# Fitting a minibinder to an archaeal Sjögren's syndrome/scleroderma autoantigen 1

How can a small helical protein cover a surface that is partly greasy side chains and partly bare backbone? Hydrophobic groups favor burial, whereas backbone amides that lose their water need new hydrogen-bond partners. Our target, an archaeal Sjögren's syndrome/scleroderma autoantigen 1 protein or a domain of it, presents both across a helix and its neighboring loops.

Target sequence: MPTSVKGVFHYHPWLRVVAIEVKKMAELLKSGATMLSETCPECGTPLFRKGKETFCAKCNKPVVIIQTAEDETRLRTDQVLESSEQILLAKIQEINLALKNENDPEKLMAYGNALSSWLGAIEKLRRLRARSPE

The binder has 70 residues and meets this site with helices 1 and 3.

Starting sequence: SPLISPAEFGRRTERLNRLFQKVLREPAGEAALREVREAFLLVFENLDKPAARAAYRAVYEEVVRMARAQ

In silico complex, binder last:
């Protein structure tokens, strides 16, 4: 099973550090957090998940688990798709303003076609983002 | 391909975490602690990194210690 999380760096000091953090990790389990098989790339302690957050209990930092190059590409793709949706929504607002005062049937048809096309694109963008792994 | 699927490993990890939480929140008898041990071993046998194995064992031992101290 592939993982992007590195193993332990300082084996002997890691054993000392793990002993101190074990009580904290057990308290996290008691509070409802889940201990993951992945470890922190910086300090080597097991990562924990509570709700949608994954974090290192020692560093107290959120961590994103990137298991493959496909995961990295998907994260970057999601950022681009979000930006595209925001731009399309802004363009729709511009057309909404123009529609209020427009009476020319030809221009109204052009606005209608643009709206239909952009709403379809937004639907596709939202479907693609909703199917992404967390 | 691995000995067990990623989905099966996930199910075992989820069960282990549920049992950890159960024995930490309620007084636990020997049957519950045995169930925790069995669930732990099913996960532990499939950990391949020495750091992960050591950390899981240490956490398991601490959970059992805490549960018995209740």
């Amino acid at each position: 099973m592939p993982t992007s999380v590195k193993g332990v760096f300082h084996y002997h000091p890691w054993l000392r550090v793990v002993a101190i953090e074990v009580k904290k990790m057990a308290e996290l389990l008691k509070s409802g957090a889940t201990m993951l098989s992945e470890t922190c790339p910086e300090c080597g302690t097991p990562l924990f998940r509570k709700g949608k957050e994954t974090f290192c209990a020692k560093c107290n930092k959120p961590v994103v688990i990137i298991q493959t190059a496909e995961d990295e590409t998907r994260l970057r793709t999601d950022q681009v798709l979000e930006s595209s949706e925001q731009i399309l929504l802004a363009k729709i607002q511009e057309i909404n303003l123009a529609l209020k005062n427009e009476n020319d049937p030809e221009k109204l048809m052009a606005y209608g076609n643009a709206l239909s096309s952009w709403l379809g694109a937004i639907e596709k963008l939202r479907r693609l983002r909703a199917r992404s792994p967390e | 391909s691995p000995l067990i699927s990623p989905a099966e490993f996930g199910r075992r990890t989820e069960r282990l975490n549920r049992l950890f939480q159960k024995v930490l929140r309620e007084p636990a008898g020997e049957a519950a602690l045995r169930e925790v041990r069995e669930a732990f071993l099913l996960v532990f046998e499939n950990l391949d990194k020495p750091a992960a194995r050591a950390a899981y064992r240490a956490v398991y031992e601490e959970v059992v210690r805490m549960a018995r101290a209740q």

All structures and outcomes here are computed predictions, and none has been measured. Each mutant is built on and compared with the incumbent, the best design so far, and its replacements carry forward only if it takes that place.

## The loop-facing side of the binder

Mutant 1 carries A51I on helix 3, where the alanine has no steady contact with the target. On predicted binding, should A51I be avoided?

Result: No, it boosts predicted binding, and this mutant becomes the incumbent. I51 rests against target W14, G44 and T45. The longer side chain probably helps by reaching loops that alanine cannot.

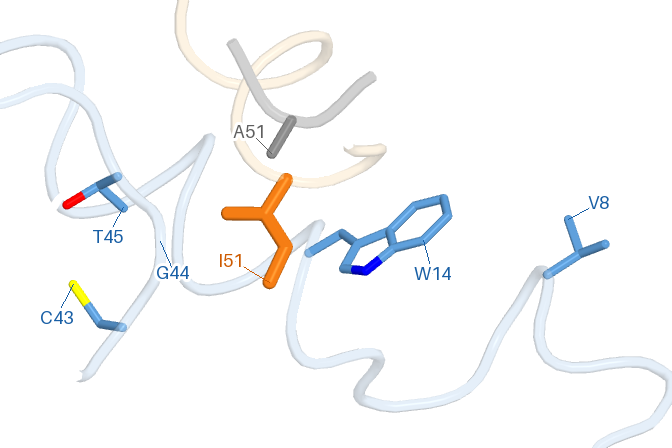
A51I near target W14, G44 and T45, with the old side chain gray, the new one orange and target residues blue. The close-ups each come from a single predicted structure, whose polar contacts are dashed; the text goes by what most predictions agree on, which may be fewer bonds.

Mutant 2 carries N17I on helix 1. The asparagine lies against target T34 and M35 and hydrogen-bonds to the M35 backbone. Gain, loss or no change?

Result: A large predicted loss. The binder can no longer be placed with confidence. Isoleucine's side chain cannot hydrogen-bond, and its branched shape may also fit poorly here.

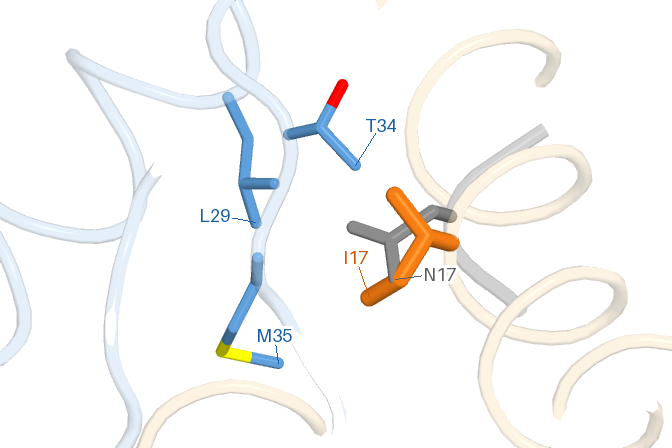
N17I beside target L29, T34 and M35.

Mutant 3 combines T13Y and I51L. Binder T13 grazes target M35, L36 and S37, while I51 meets target W14, G44 and T45. Is modelled binding enhanced?

Result: No, it is predicted to diminish. Y13 contacts target L36 and S37, but L51 loses target T45. Binder N17 also stops packing against target M35, and binder E62 against target A26. Either replacement could be responsible.

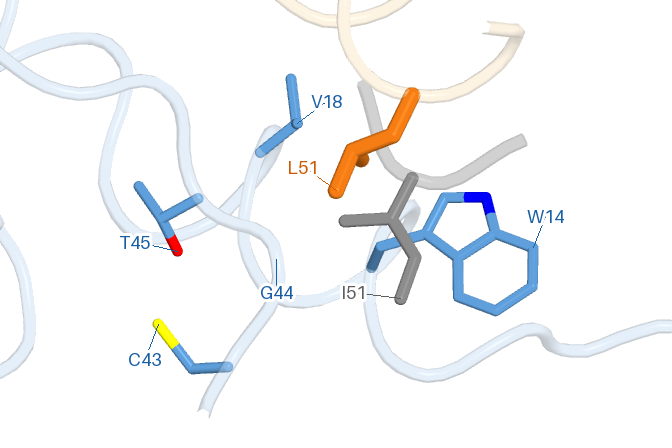
I51L with target W14, G44 and T45.

## Along the target helix and out to target S37

Mutant 4 carries E62L on helix 3, where glutamate lies against V22 and A26 of the target helix. Would we expect this to mature affinity?

Result: No, predicted affinity erodes severely. No reliable bound arrangement emerges, although leucine looks a natural partner for valine and alanine. Perhaps this position is partly exposed to water and needs a polar tip.

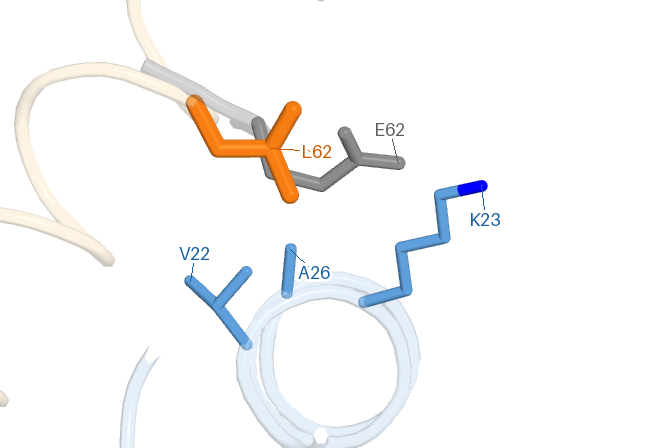
E62L facing target V22, K23 and A26.

Mutant 5 carries F9H on helix 1, where phenylalanine leans on target S37. If the incumbent acquires it, which way should modelled binding move?

Result: Probably nowhere; the prediction stays flat. H9 only brushes target S37, suggesting that close contact from a ring contributes little here.

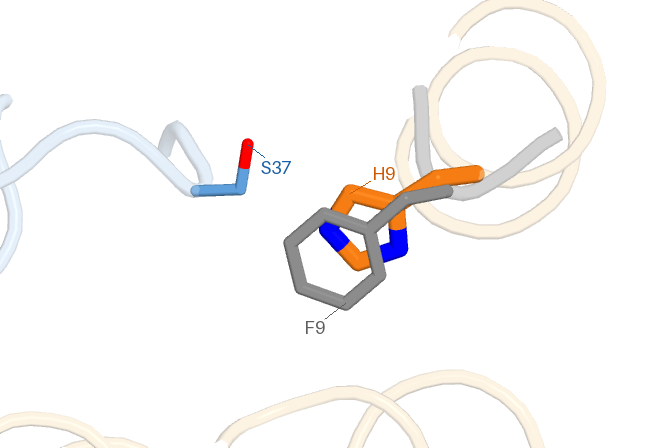
F9H next to target S37.

Mutant 6 pairs F9L with R57L. Binder F9 touches target S37, while R57, on helix 3, has no steady target partner. Do the predictions advise avoiding this pair?

Result: No, it boosts computed binding, and both replacements join I51 in the incumbent. L9 still touches target S37, and L57 makes no lasting target contact. The contacts do not explain the gain, and neither replacement can take sole credit.

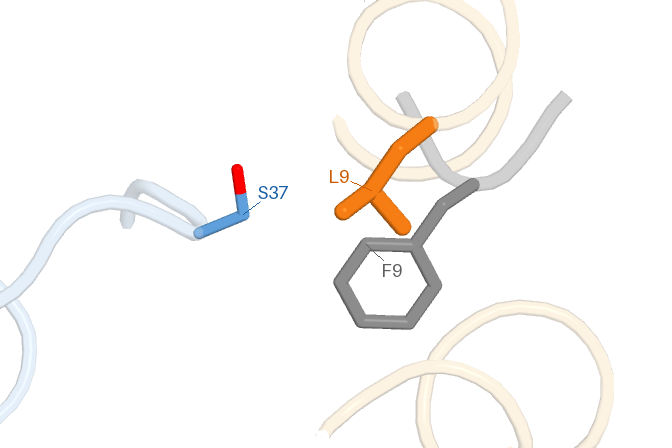
F9L next to target S37.

Mutant 7 carries E62R, reversing the charge of the side chain that meets target V22 and A26. Gain, loss or no change?

Result: Essentially no predicted change. R62 keeps both contacts and adds target K23, while binder A55 picks up target V18. The negative charge appears dispensable, and extra contacts need not mean a better design.

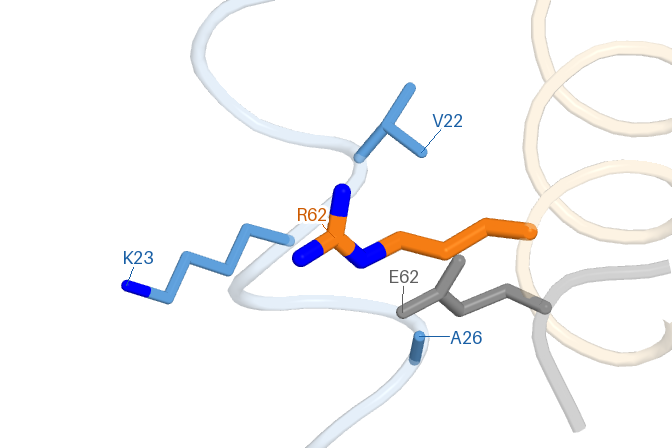
E62R facing target V22, K23 and A26.

Mutant 8 carries E62Q, putting a neutral amide in place of that same glutamate beside target V22 and A26. Is predicted binding enhanced?

Result: No, the prediction is essentially unaltered. Q62 holds both contacts, and binder A54 now meets target L15. Glutamate, arginine and glutamine share a flexible carbon stem ending in a polar group, which may be why they serve where leucine does not.

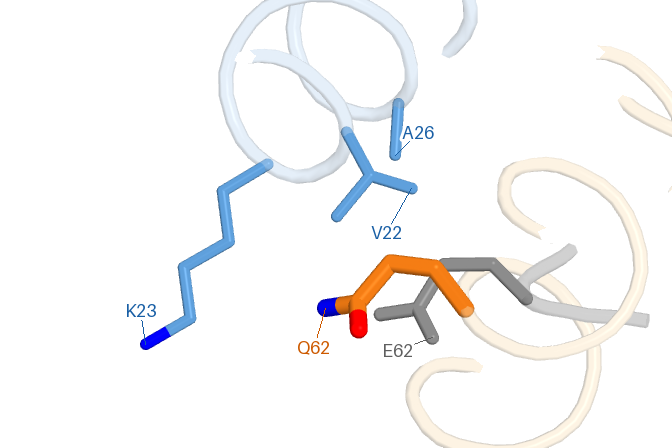
E62Q facing target V22, K23 and A26.

## Helix 1 and the stretch from target L29 to S37

Mutant 9 carries R25K. The arginine hydrogen-bonds to the backbone of target K30. Would this count as affinity maturation in the model?

Result: No, predicted affinity stays flat. K25 keeps the positive charge but has no steady hold on the target, so that hydrogen bond probably adds little.

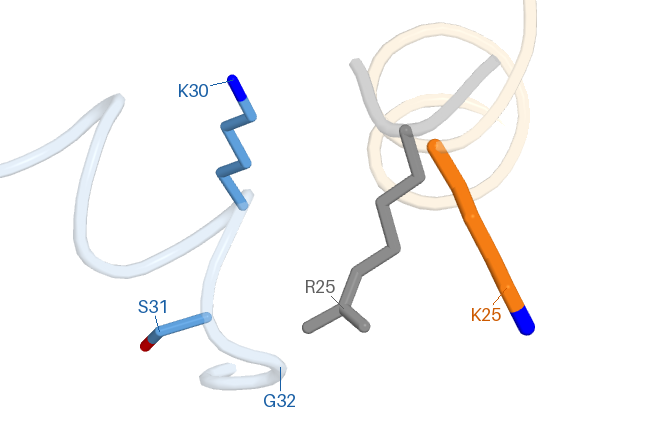
R25K near target K30, S31 and G32.

Mutant 10 combines N17F and F20M. Binder N17 contacts target T34 and M35, bonding to the latter's backbone, and binder F20 covers target L29. With both replacements, where would we expect binding to move?

Result: Most likely far downward, by the prediction. The model finds no convincing placement for the binder. The earlier N17I outcome casts suspicion on another hydrophobic residue at 17, but F20M may contribute too.

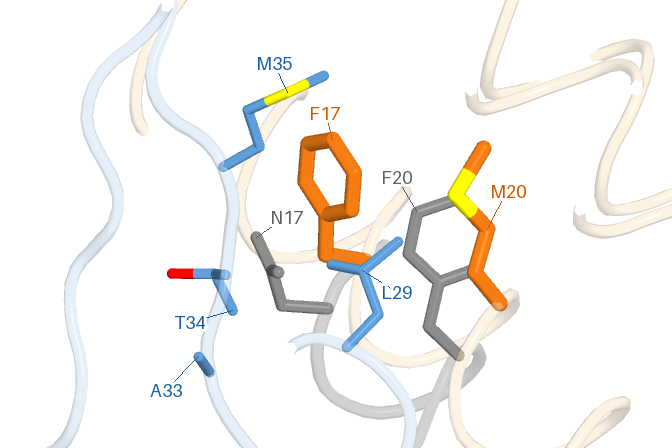
N17F and F20M with target L29, A33, T34 and M35.

Mutant 11 combines F20L and I51S. In the incumbent, F20 covers target L29 and I51 touches target G44 and T45. Should this pair be avoided?

Result: Not necessarily; it is predicted to be neutral. L20 still meets target L29. S51 touches target G44 and hydrogen-bonds to its backbone, and binder K49 gains a hydrogen bond to target T39. Polar contacts may offset lost packing, though the replacements' separate effects are unknown.

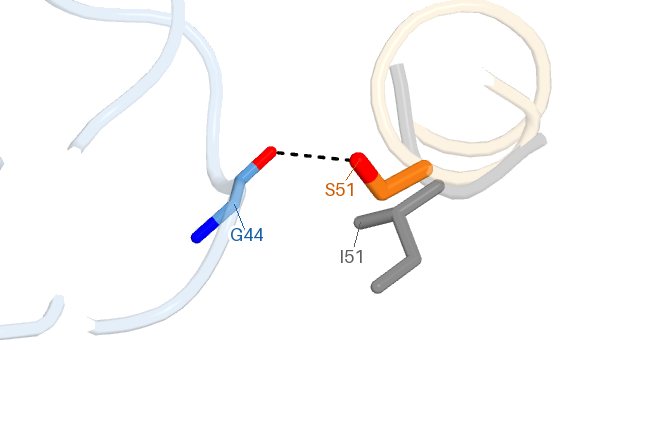
I51S beside target G44, with the old binder laid onto the new pose.

Mutant 12 carries N17Q, adding one methylene to the side chain that lies against target T34 and M35 and bonds to the M35 backbone. Gain, loss or no change?

Result: A large loss in computed binding. Q17 retains the same partners and the hydrogen bond, so the contacts leave this unexplained. Since isoleucine and phenylalanine also appear in much poorer mutants, the site may require asparagine's exact reach and geometry.

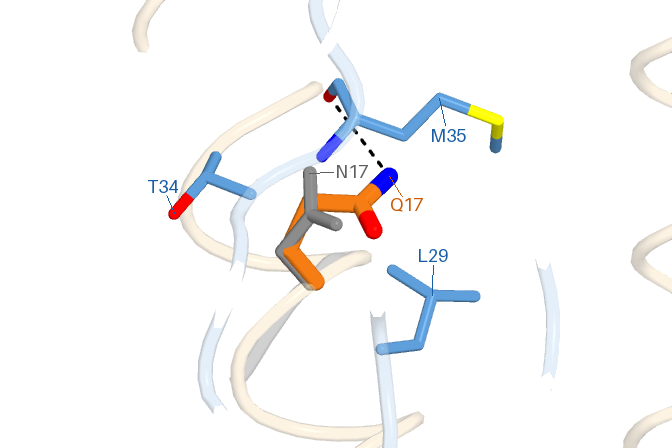
N17Q with target L29, T34 and M35, the old binder superimposed on the new pose.

Mutant 13 introduces two lysines, L9K and A54K. Binder L9 rests on target S37, and A54, on helix 3, just grazes target V18. Does this variant enhance modelled binding?

Result: No, modelled binding diminishes. K9 scarcely reaches target S37, and K54 finds no steady partner. Added positive charge may be unwelcome at a site bearing several basic residues, but we cannot assign the cost to either lysine.

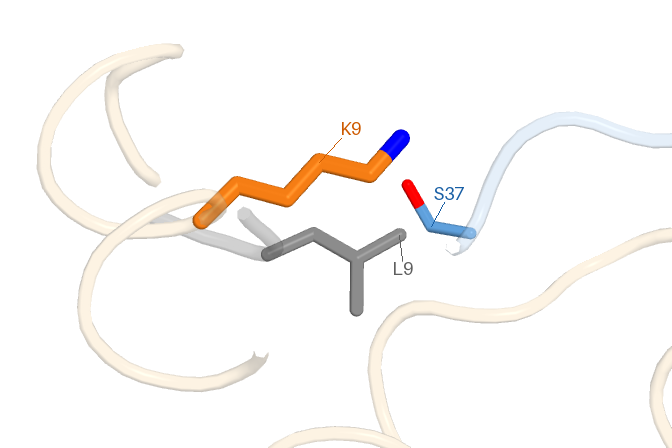
L9K next to target S37.

Mutant 14 carries L9V alone, shortening the side chain that rests on target S37. Suppose the incumbent acquires it: which way does computed binding go?

Result: Probably nowhere; the prediction is about level. V9 only skims target S37, and binder Y56 loses its hydrogen bond to that residue's backbone. As with histidine at 9, a looser hold on this edge seems tolerable.

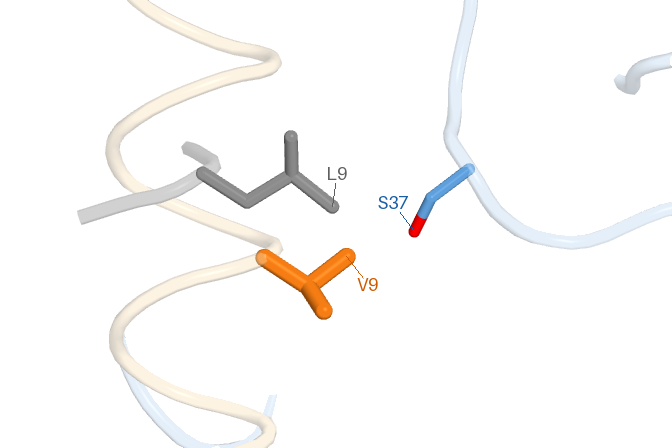
L9V next to target S37.

## The middle of helix 3

Mutant 15 carries Y56M. The tyrosine packs against target M35, L36 and P46 and hydrogen-bonds to the backbone of target M35, L36 and S37. Would we predict an affinity-maturing change?

Result: No, it erodes predicted affinity. M56 keeps only the packing against target M35. The cause could be the missing ring, the missing hydrogen bonds or both.

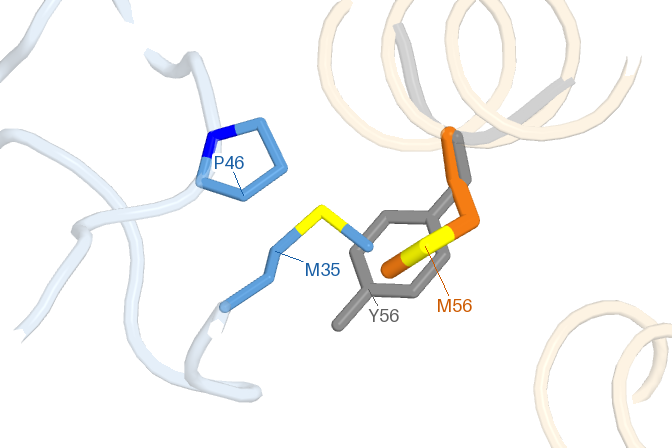
Y56M with target M35 and P46, the old binder overlaid on the new pose.

Mutant 16 carries A55Y, at an alanine that touches only target P46. If the incumbent takes on this ring, in which direction is binding expected to move?

Result: Upward, most likely, and on that prediction Y55 enters the incumbent. It nestles against target V17, V22, M25, T45 and P46, and hydrogen-bonds to target E21 and the V18 backbone. Tyrosine plausibly suits this hollow because its ring fills largely hydrophobic space while its hydroxyl finds polar partners.

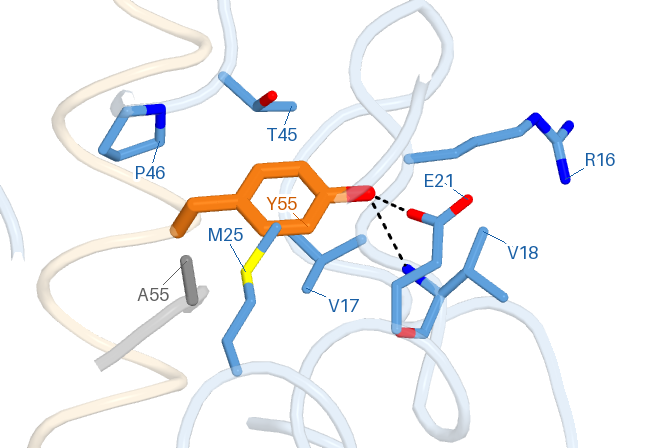
A55Y among target V17, V18, E21, M25, T45 and P46.

Mutant 17 carries Y56W. The tyrosine now lies against target M35, L36 and P46 and bonds to the backbone of target L36 and S37. Should Y56W be avoided?

Result: Not necessarily; it is neutral in the model. W56 preserves the packing without those hydrogen bonds, while binder T13 loses contact with target L36. Set beside methionine, this suggests that a broad aromatic surface matters more here than the hydroxyl.

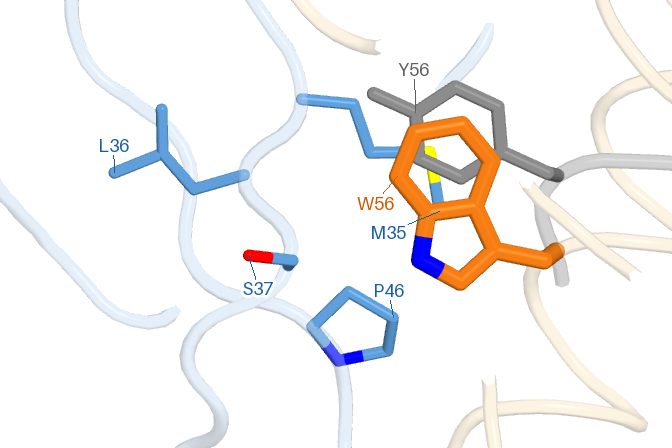
Y56W with target M35, L36, S37 and P46.

Mutant 18 carries V59R, where valine sits against target M25 and M35. Gain, loss or no change?

Result: A large predicted loss. The complex has no dependable modelled arrangement. A long, charged side chain probably finds neither room nor water between the two methionines.

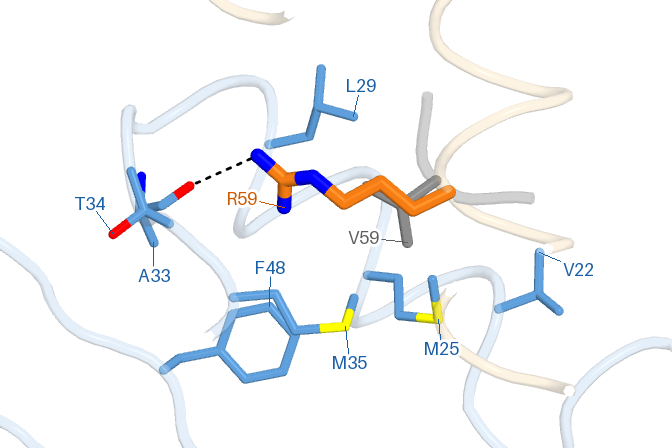
V59R amid target V22, M25, L29, M35 and F48.

## The whole interface

The best design is mutant 16, which carries F9L, A51I, A55Y and R57L. It ranks far above the start in the predictions, and its interface is modelled with confidence.

Final sequence: SPLISPAELGRRTERLNRLFQKVLREPAGEAALREVREAFLLVFENLDKPIARAYYLAVYEEVVRMARAQ

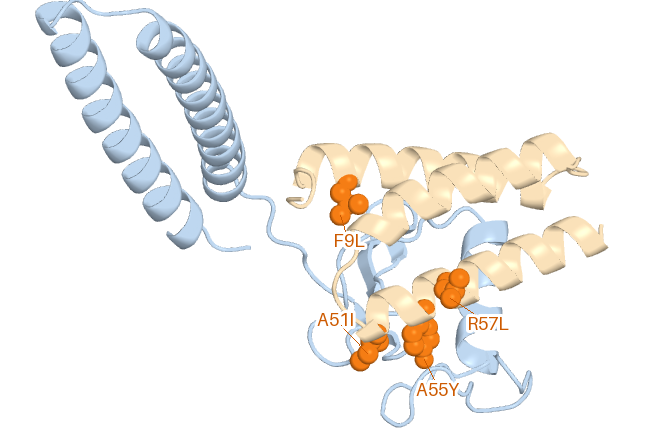
The final complex, with the target pale blue, the binder pale orange and side chains that differ from the start as orange spheres.

So what does this target want? On binder helix 3, the predictions favor neighboring aromatics: tyrosine at 55, filling the space between the target's helix and loops, and tyrosine or tryptophan at 56, covering target M35, L36 and P46. They also favor compact, hydrophobic valine at 59 and a long side chain with a polar tip at 62, charged or not. Position 51 benefits from reaching the loop around target G44, as isoleucine does; serine is tolerated there alongside F20L.

On binder helix 1, the predictions favor keeping asparagine at 17, bonded to the target M35 backbone. Binder F20 and L24 cover target L29, and binder Q21 bonds to the backbone of target G32 and A33, though none of these is tested alone. Binder positions 9 and 25 allow more freedom.

The predictions argue most strongly against replacing binder N17, even with glutamine, and against arginine at 59 or leucine at 62. They also disfavor methionine at 56 and the pairs T13Y with I51L and L9K with A54K.